Client: My target is a response regulator: MPTILIVDDEDNLRLLYRKELEDEGFEVLEAASAEEGLRLFEQHRPDLVVLDIRMPGMNGLEAMAQVLDRDRRVPIVLHTAYDSYRDDFTSWAADAYVTKSADTSELVRTVRRLLEERAHLGPPEL

The starting design is an 86-residue minibinder: GIVEELTEELKEEILEILVEEVKNRPKDMPKEEFKREVRNYIRVLMVKYYVKMAKAGVSEKDVSKLFLKIIDKVDEKFDELMKEFQ

Predicted complex (target, then binder):
């Protein structure tokens, strides 16, 4: 059962996405901050990270850098309210870019696709 | 200045990665898988330098524009090295 880490400071949206992903059969870890997210990543080594670009404190780009430093192969989905990042370097650095929406279908499809691609190549050895 | 210094460091490190990885490419690895592995190494480095430049006060728009140009050059250099070390 794949484990997904969601890092997002917006409580209501984070809970919505956790519920939708759990309903699809994933185990979900959630963090309200980049610092909490990194601690959970180190402890649990999730199979995929969903990351908000804009958070108070340590921003999403710093969190991405630290996650990739620990596991360069882990799929990272940037999940943001802003379309302006779609043609940006950060979209190139991530594995996918999904705009936040009350319709969660794009996020679910993206997560499923990336996890299927990772399973085909095999997970990184620990 | 700091931007020029960091940009040259990044370019040198990227080139070192590209040469080393292409020179030592596993003979039985498919090209698409190899390219993805090299991209994963390079993205770790580029995100680290992106954060360094942002912390030094360079606007995100300027860093992004610079880095997208570097990525284009990386793709060109990767193709050149793949031909050279066949």
């Amino acid at each position: 059962m794949p484990t997904i880490l969601i890092v997002d400071d917006e409580d209501n949206l984070r809970l919505l996405y956790r519920k939708e992903l759990e309903d699809e059969g994933f185990e979900v870890l959630e963090a309200a901050s980049a610092e909490e997210g990194l601690r959970l990543f180190e402890q649990h080594r999730p199979d995929l990270v969903v990351l908000d670009i804009r958070m108070p404190g340590m921003n999403g780009l710093e969190a991405m850098a630290q996650v990739l430093d620990r596991d360069r192969r882990v799929p990272i989905v940037l999940h943001t309210a802003y379309d302006s990042y779609r043609d940006d370097f950060t979209s190139w650095a991530a594995d996918a870019y999904v705009t936040k929406s009350a319709d969660t279908s794009e996020l679910v499809r993206t997560v499923r696709r990336l996890l299927e691609e990772r399973a085909h190549l095999g997970p990184p050895e620990l | 200045g700091i931007v020029e210094e960091l940009t040259e460091e990044l370019k040198e490190e990227i080139l070192e990665i590209l040469v080393e990885e292409v020179k030592n490419r596993p003979k039985d690895m498919p090209k698409e898988e190899f390219k993805r592995e090299v991209r994963n190494y390079i993205r770790v480095l580029m995100v680290k330098y992106y954060v360094k430049m942002a912390k030094a006060g360079v606007s995100e728009k300027d860093v992004s524009k610079l880095f997208l140009k570097i990525i284009d050059k990386v793709d060109e250099k990767f193709d050149e090295l793949m031909k050279e070390f066949q």

How does it sit?

Consultant: Every structure and binding outcome here is predicted, not measured. The binder's second helix lies across a hydrophobic patch formed by target Leu61, Met64, Leu68, Phe89 and Trp92, with its third helix also meeting the two aromatics. Around the patch, binder Arg39 and Arg43 pair with target Asp95, and binder Lys48 and Lys55 with target Asp69 and Glu62, respectively.

Client: Each variant is compared with the parent sequence, the best binder so far. What follows from Arg39 to Val with Glu60 to Arg?

Consultant: Decline, as predicted. Val39 still touches target Trp92 but lacks arginine's backbone hydrogen bonds and Asp95 salt bridge. Position 60 trades a salt bridge with target Arg54 for contact with Tyr85. Either loss could matter.

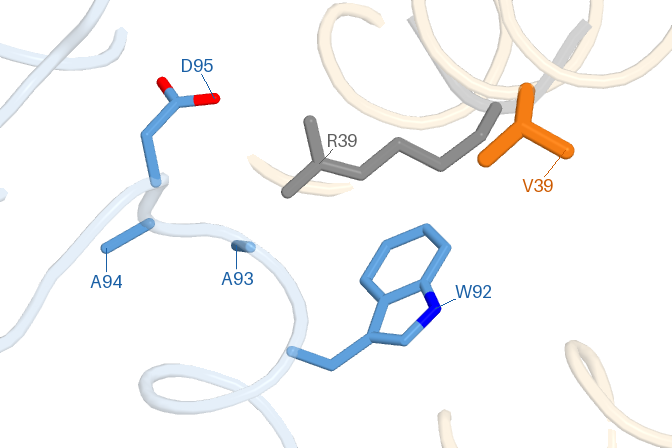
Arg39 to Val, with the old side chain gray, the new one orange, and target residues including Trp92 and Asp95 blue. Dashes in these pictures mark polar contacts in a single prediction; a bond that most other predictions lack is treated as absent in the text.

Client: What consequence does Val47 to Ile with Ile71 to Arg have?

Consultant: Predicted binding becomes weaker. Ile47 adds contact with target Ala93, but Arg71 loses target Phe89. A charge may suit that aromatic surface poorly, though neither mutation is isolated.

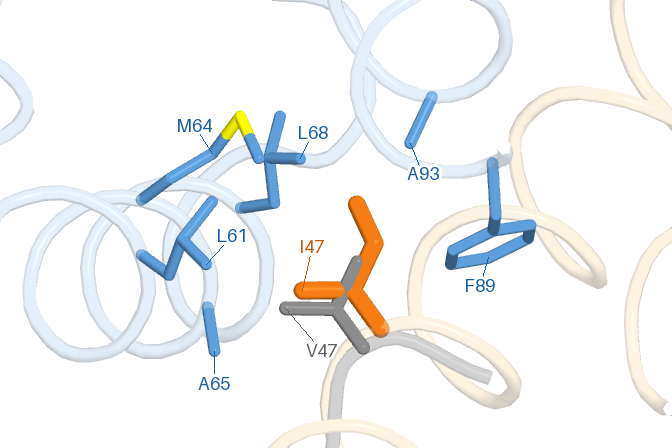
Val47 to Ile among target Met64, Ala65, Phe89 and Ala93.

Client: Does Arg43 to Ala with Ser64 to Gly outperform the parent sequence?

Consultant: No, it is predicted to underperform badly, with no reliable placement. In the parent, Arg43 lies against target Leu68 and Trp92, pairs with Asp95, and hydrogen-bonds to the backbone of Arg72, Val74 and Ala93. Alanine cannot supply that network, and glycine may also loosen the third helix.

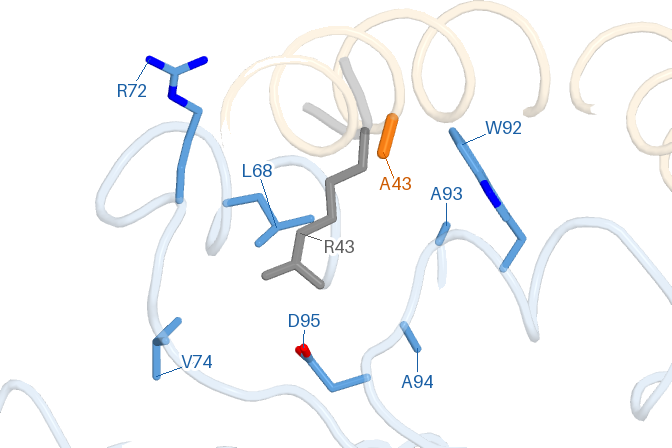
Arg43 to Ala beside target Leu68, Trp92 and Asp95.

Client: What happens to affinity with Glu33 to Arg and Ser64 to Asn?

Consultant: Predicted affinity rises, and both mutations join the parent sequence. Glu33 has no steady partner, whereas Arg33 touches target Leu121 and hydrogen-bonds to its backbone. Asn64 keeps serine's bond to the target's Phe89 backbone and adds contact with Asp88. Either addition could help.

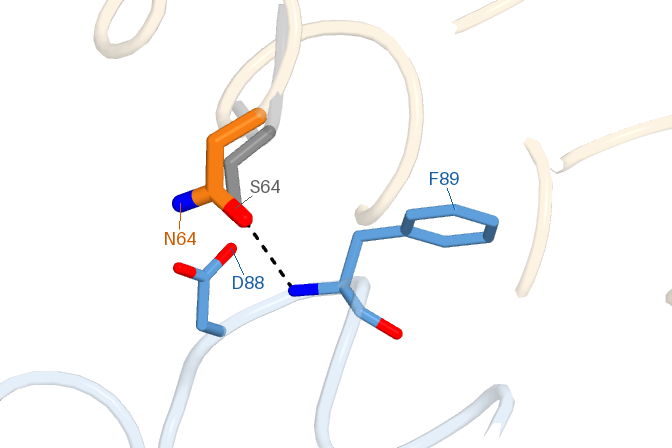
Ser64 to Asn beside target Asp88 and Phe89.

Client: Does Asn40 to Leu with Arg43 to Val leave binding better or worse?

Consultant: Far worse, in the model. The binder shifts: position 40 leaves target Arg72 for Leu78 and Ala93, while Val43 rests against target Thr90, Trp92 and Ala93. Nonpolar contact apparently cannot replace arginine's directional bonds.

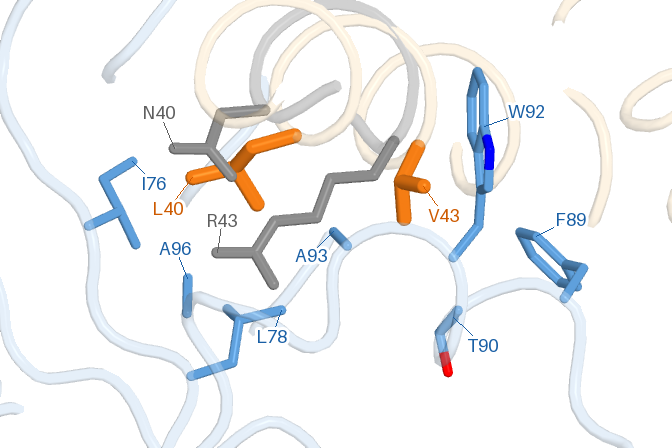
Arg43 to Val and Asn40 to Leu near target Leu78, Trp92 and Ala93, with the parent overlaid on the variant's pose.

Client: Give me a brief verdict on Glu37 to Asp with Met46 to Glu.

Consultant: Steep predicted decline. The shorter Asp37 loses the salt bridge to target Arg73. Glu46 keeps target Phe89 but loses Trp92, as does binder Arg39. Burying a carboxylate beside aromatic rings is probably costly.

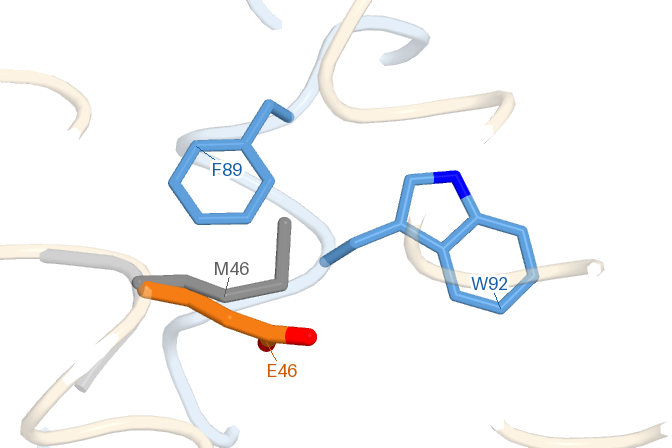
Met46 to Glu beside target Phe89 and Trp92.

Client: What does Asn40 to Tyr with Lys73 to Glu do to binding?

Consultant: Predicted binding is about unchanged, so the parent sequence stays. Tyr40 touches target Arg73 as well as Arg72, but binder Arg39 loses hydrogen bonds to the target backbone, perhaps offsetting that. Position 73 of the binder has no steady partner either way.

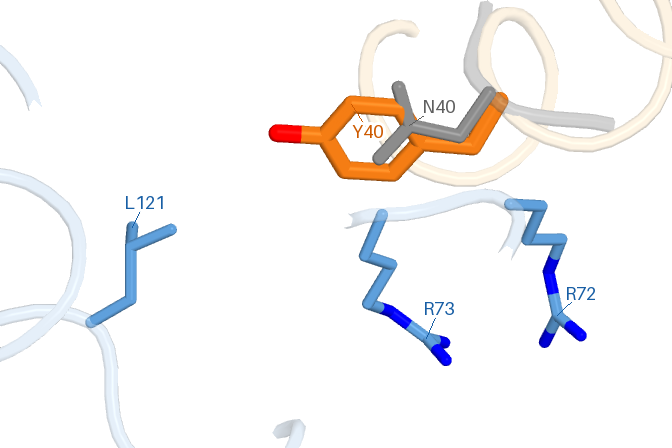
Asn40 to Tyr near target Arg72, Arg73 and Leu121.

Client: Is it fair to say Asn40 to Phe with Lys48 to Pro beats the parent sequence?

Consultant: No, it is expected to fall far short, and no dependable pose emerges. Proline removes the charge that pairs with target Asp69 and probably disrupts the second helix. With tyrosine tolerated at binder position 40, proline is the likelier cause.

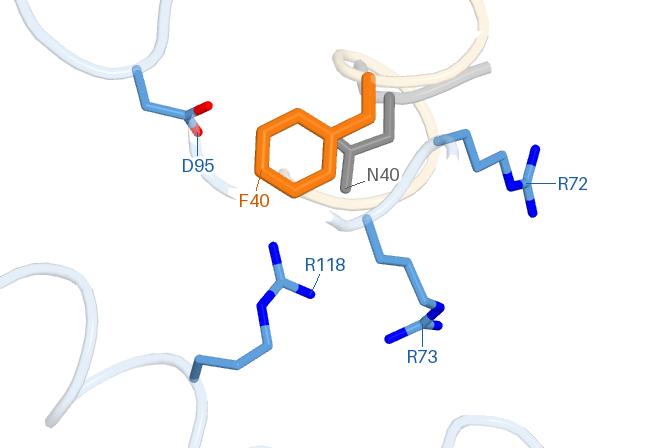
Asn40 to Phe near target Arg72 and Arg73.

Client: How does affinity respond to Glu60 to Lys with Ile71 to Val?

Consultant: Computed affinity falls. Lys60 gains a hydrogen bond to target Tyr85, and the smaller Val71 still touches target Phe89 and Trp92, so the contacts don't explain the drop.

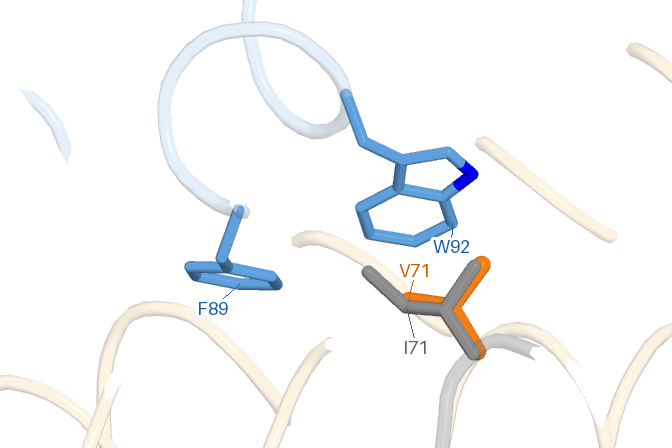
Ile71 to Val beside target Phe89 and Trp92.

Client: Is binding better or worse with Val47 to Met?

Consultant: Better, by prediction, and Met47 is carried forward. It keeps target Met64, Ala65 and Phe89 and also reaches Ala93. A long, flexible side chain plausibly fills this hydrophobic site more fully. Isoleucine reaches Ala93 too, but its companion mutation may mask any benefit.

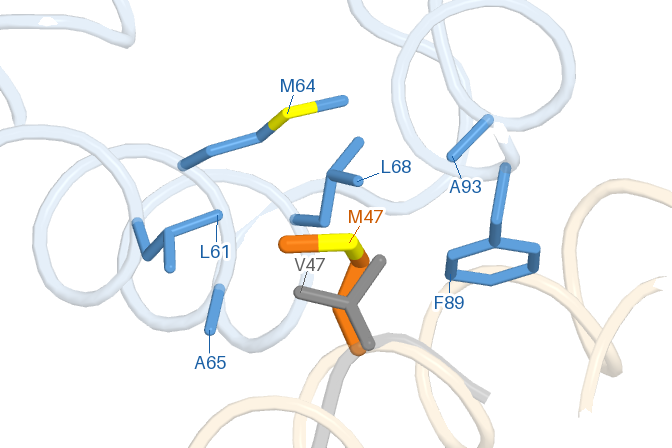
Val47 to Met among target Met64, Ala65, Phe89 and Ala93.

Client: Sum up Tyr50 to Trp with Lys55 to Glu.

Consultant: A large predicted decline. Trp50 keeps tyrosine's partners, target Leu61 and Phe89, though binder Val51 loses Leu61. Glu55 gives up the salt bridge to target Glu62 and may repel it. Bulk, charge or both could be responsible.

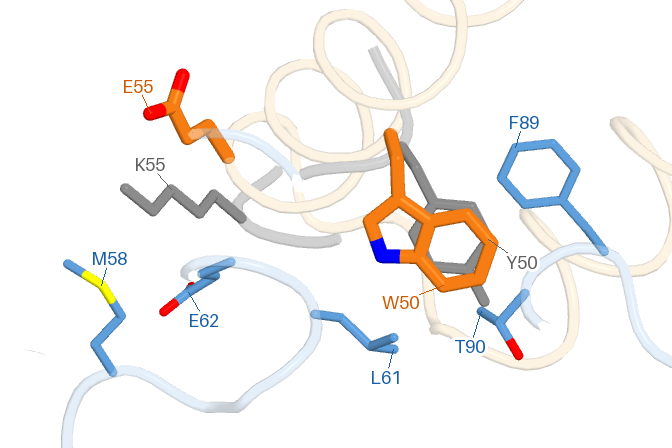
Tyr50 to Trp and Lys55 to Glu near target Leu61, Glu62 and Phe89.

Client: What consequence does Arg43 to Ser have?

Consultant: Modelled binding becomes far weaker, with no trustworthy pose. This single mutation isolates Arg43. Serine is polar, but presumably too short to bridge the target's backbone groups, and has no charge for target Asp95.

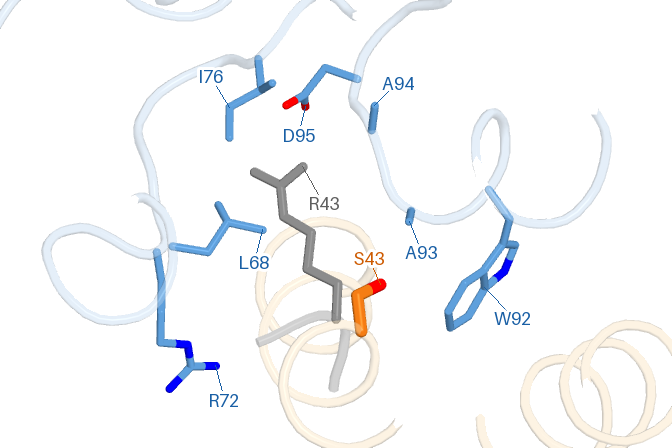
Arg43 to Ser near target Arg72, Trp92 and Asp95.

Client: Does Tyr41 to His with Val44 to Ala outperform the parent sequence?

Consultant: Yes, it is predicted to, and both are kept. His41 stays against target Arg72 without tyrosine's hydrogen bond. Ala44 retains target Leu68 but drops Asp69 and Arg72. Fewer contacts don't explain a gain, though smaller side chains might ease crowding, and alanine favors helices.

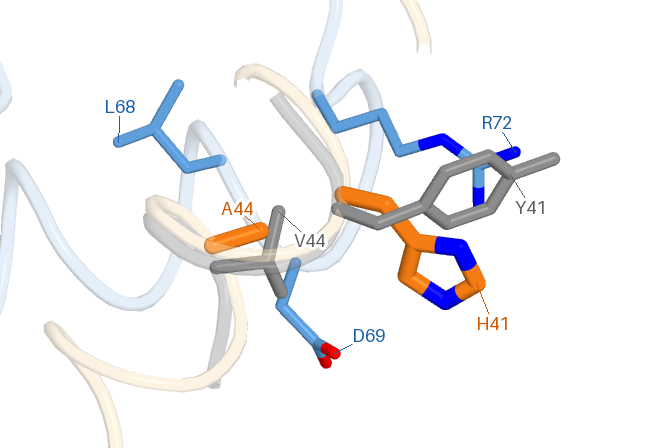
Val44 to Ala and Tyr41 to His beside target Leu68, Asp69 and Arg72.

Client: What happens to affinity with Val51 to Tyr and Ile71 to Met?

Consultant: Predicted affinity falls sharply. Met71 keeps target Phe89 and Trp92, but Tyr51 loses target Leu61, and binder Lys55 parts from target Glu62. The large ring may disturb that salt bridge, although Met71 could contribute to the fall.

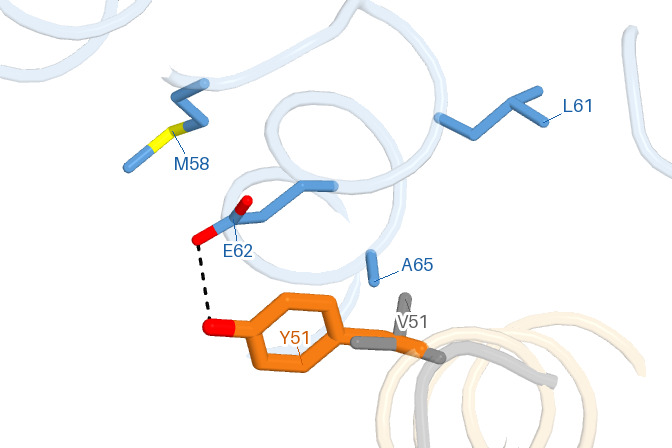
Val51 to Tyr near target Leu61 and Glu62.

Client: Tell me whether Met47 to Val leaves binding better or worse.

Consultant: Worse, as computed. Restoring valine gives up target Thr90 and Ala93, supporting the idea that methionine's reach matters.

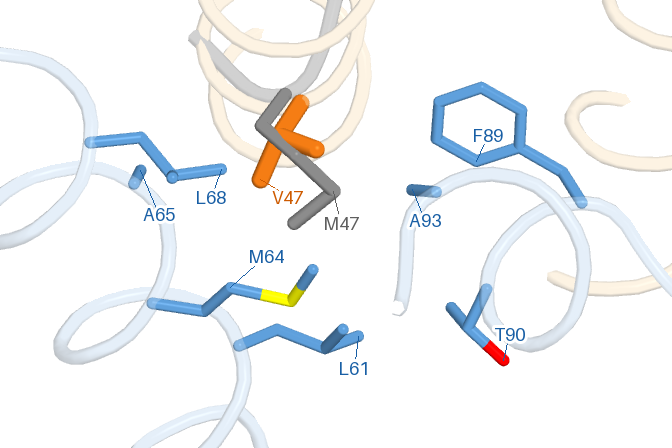
Met47 to Val near target Met64, Phe89, Thr90 and Ala93.

Client: And your short verdict on Lys55 to Glu with Phe67 to Arg?

Consultant: Severe predicted decline, with no convincing bound arrangement. In the parent, Lys55 pairs with target Glu62 and Phe67 rests on target Phe89. The variant probably spoils both, reversing one charge and putting another on a hydrophobic surface.

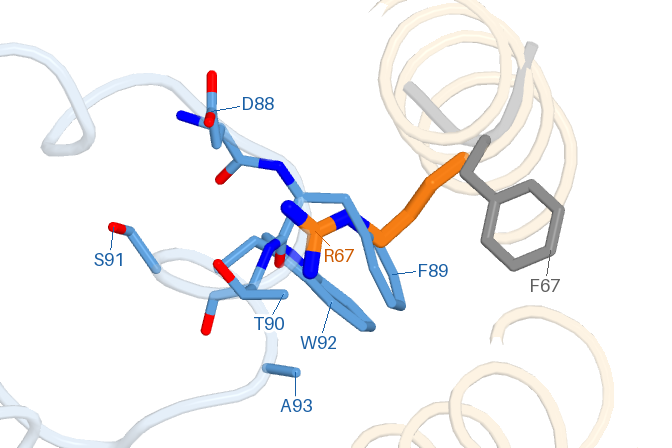
Phe67 to Arg near target Phe89 and Trp92, with the variant overlaid on the parent's pose.

Client: Which design comes out best overall?

Consultant: The one carrying Glu33 to Arg, Tyr41 to His, Val44 to Ala, Val47 to Met and Ser64 to Asn, predicted to bind far better than the start: GIVEELTEELKEEILEILVEEVKNRPKDMPKERFKREVRNHIRALMMKYYVKMAKAGVSEKDVNKLFLKIIDKVDEKFDELMKEFQ

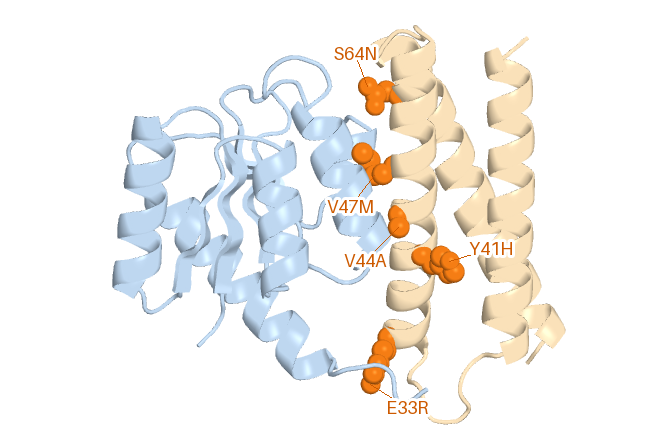
The final complex, with the target pale blue, the binder pale orange and side chains differing from the start as orange spheres.

Client: What does this target want from a binder?

Consultant: The predictions most clearly favor arginine at binder position 43, tying together the target's backbone and Asp95, and methionine over valine at 47, in the hydrophobic center. Single mutations support both.

The remaining evidence comes from paired mutations and is less certain. It favors hydrophobic or aromatic binder residues, Met46, Tyr50, Phe67 and Ile71, around target Phe89 and Trp92, with compact Ala44 and Val51 and the modest ring of His41 along the second helix. At the rim, it favors binder Lys55 opposite target Glu62, binder Glu37 opposite target Arg73, and binder Arg33, Arg39 and Asn64 hydrogen-bonding to the target's backbone.

The predictions argue against shortening binder Arg43, placing charges at 46, 67 or 71, reversing the charge at 55, adding a bulky ring at 51, or putting proline within the second helix.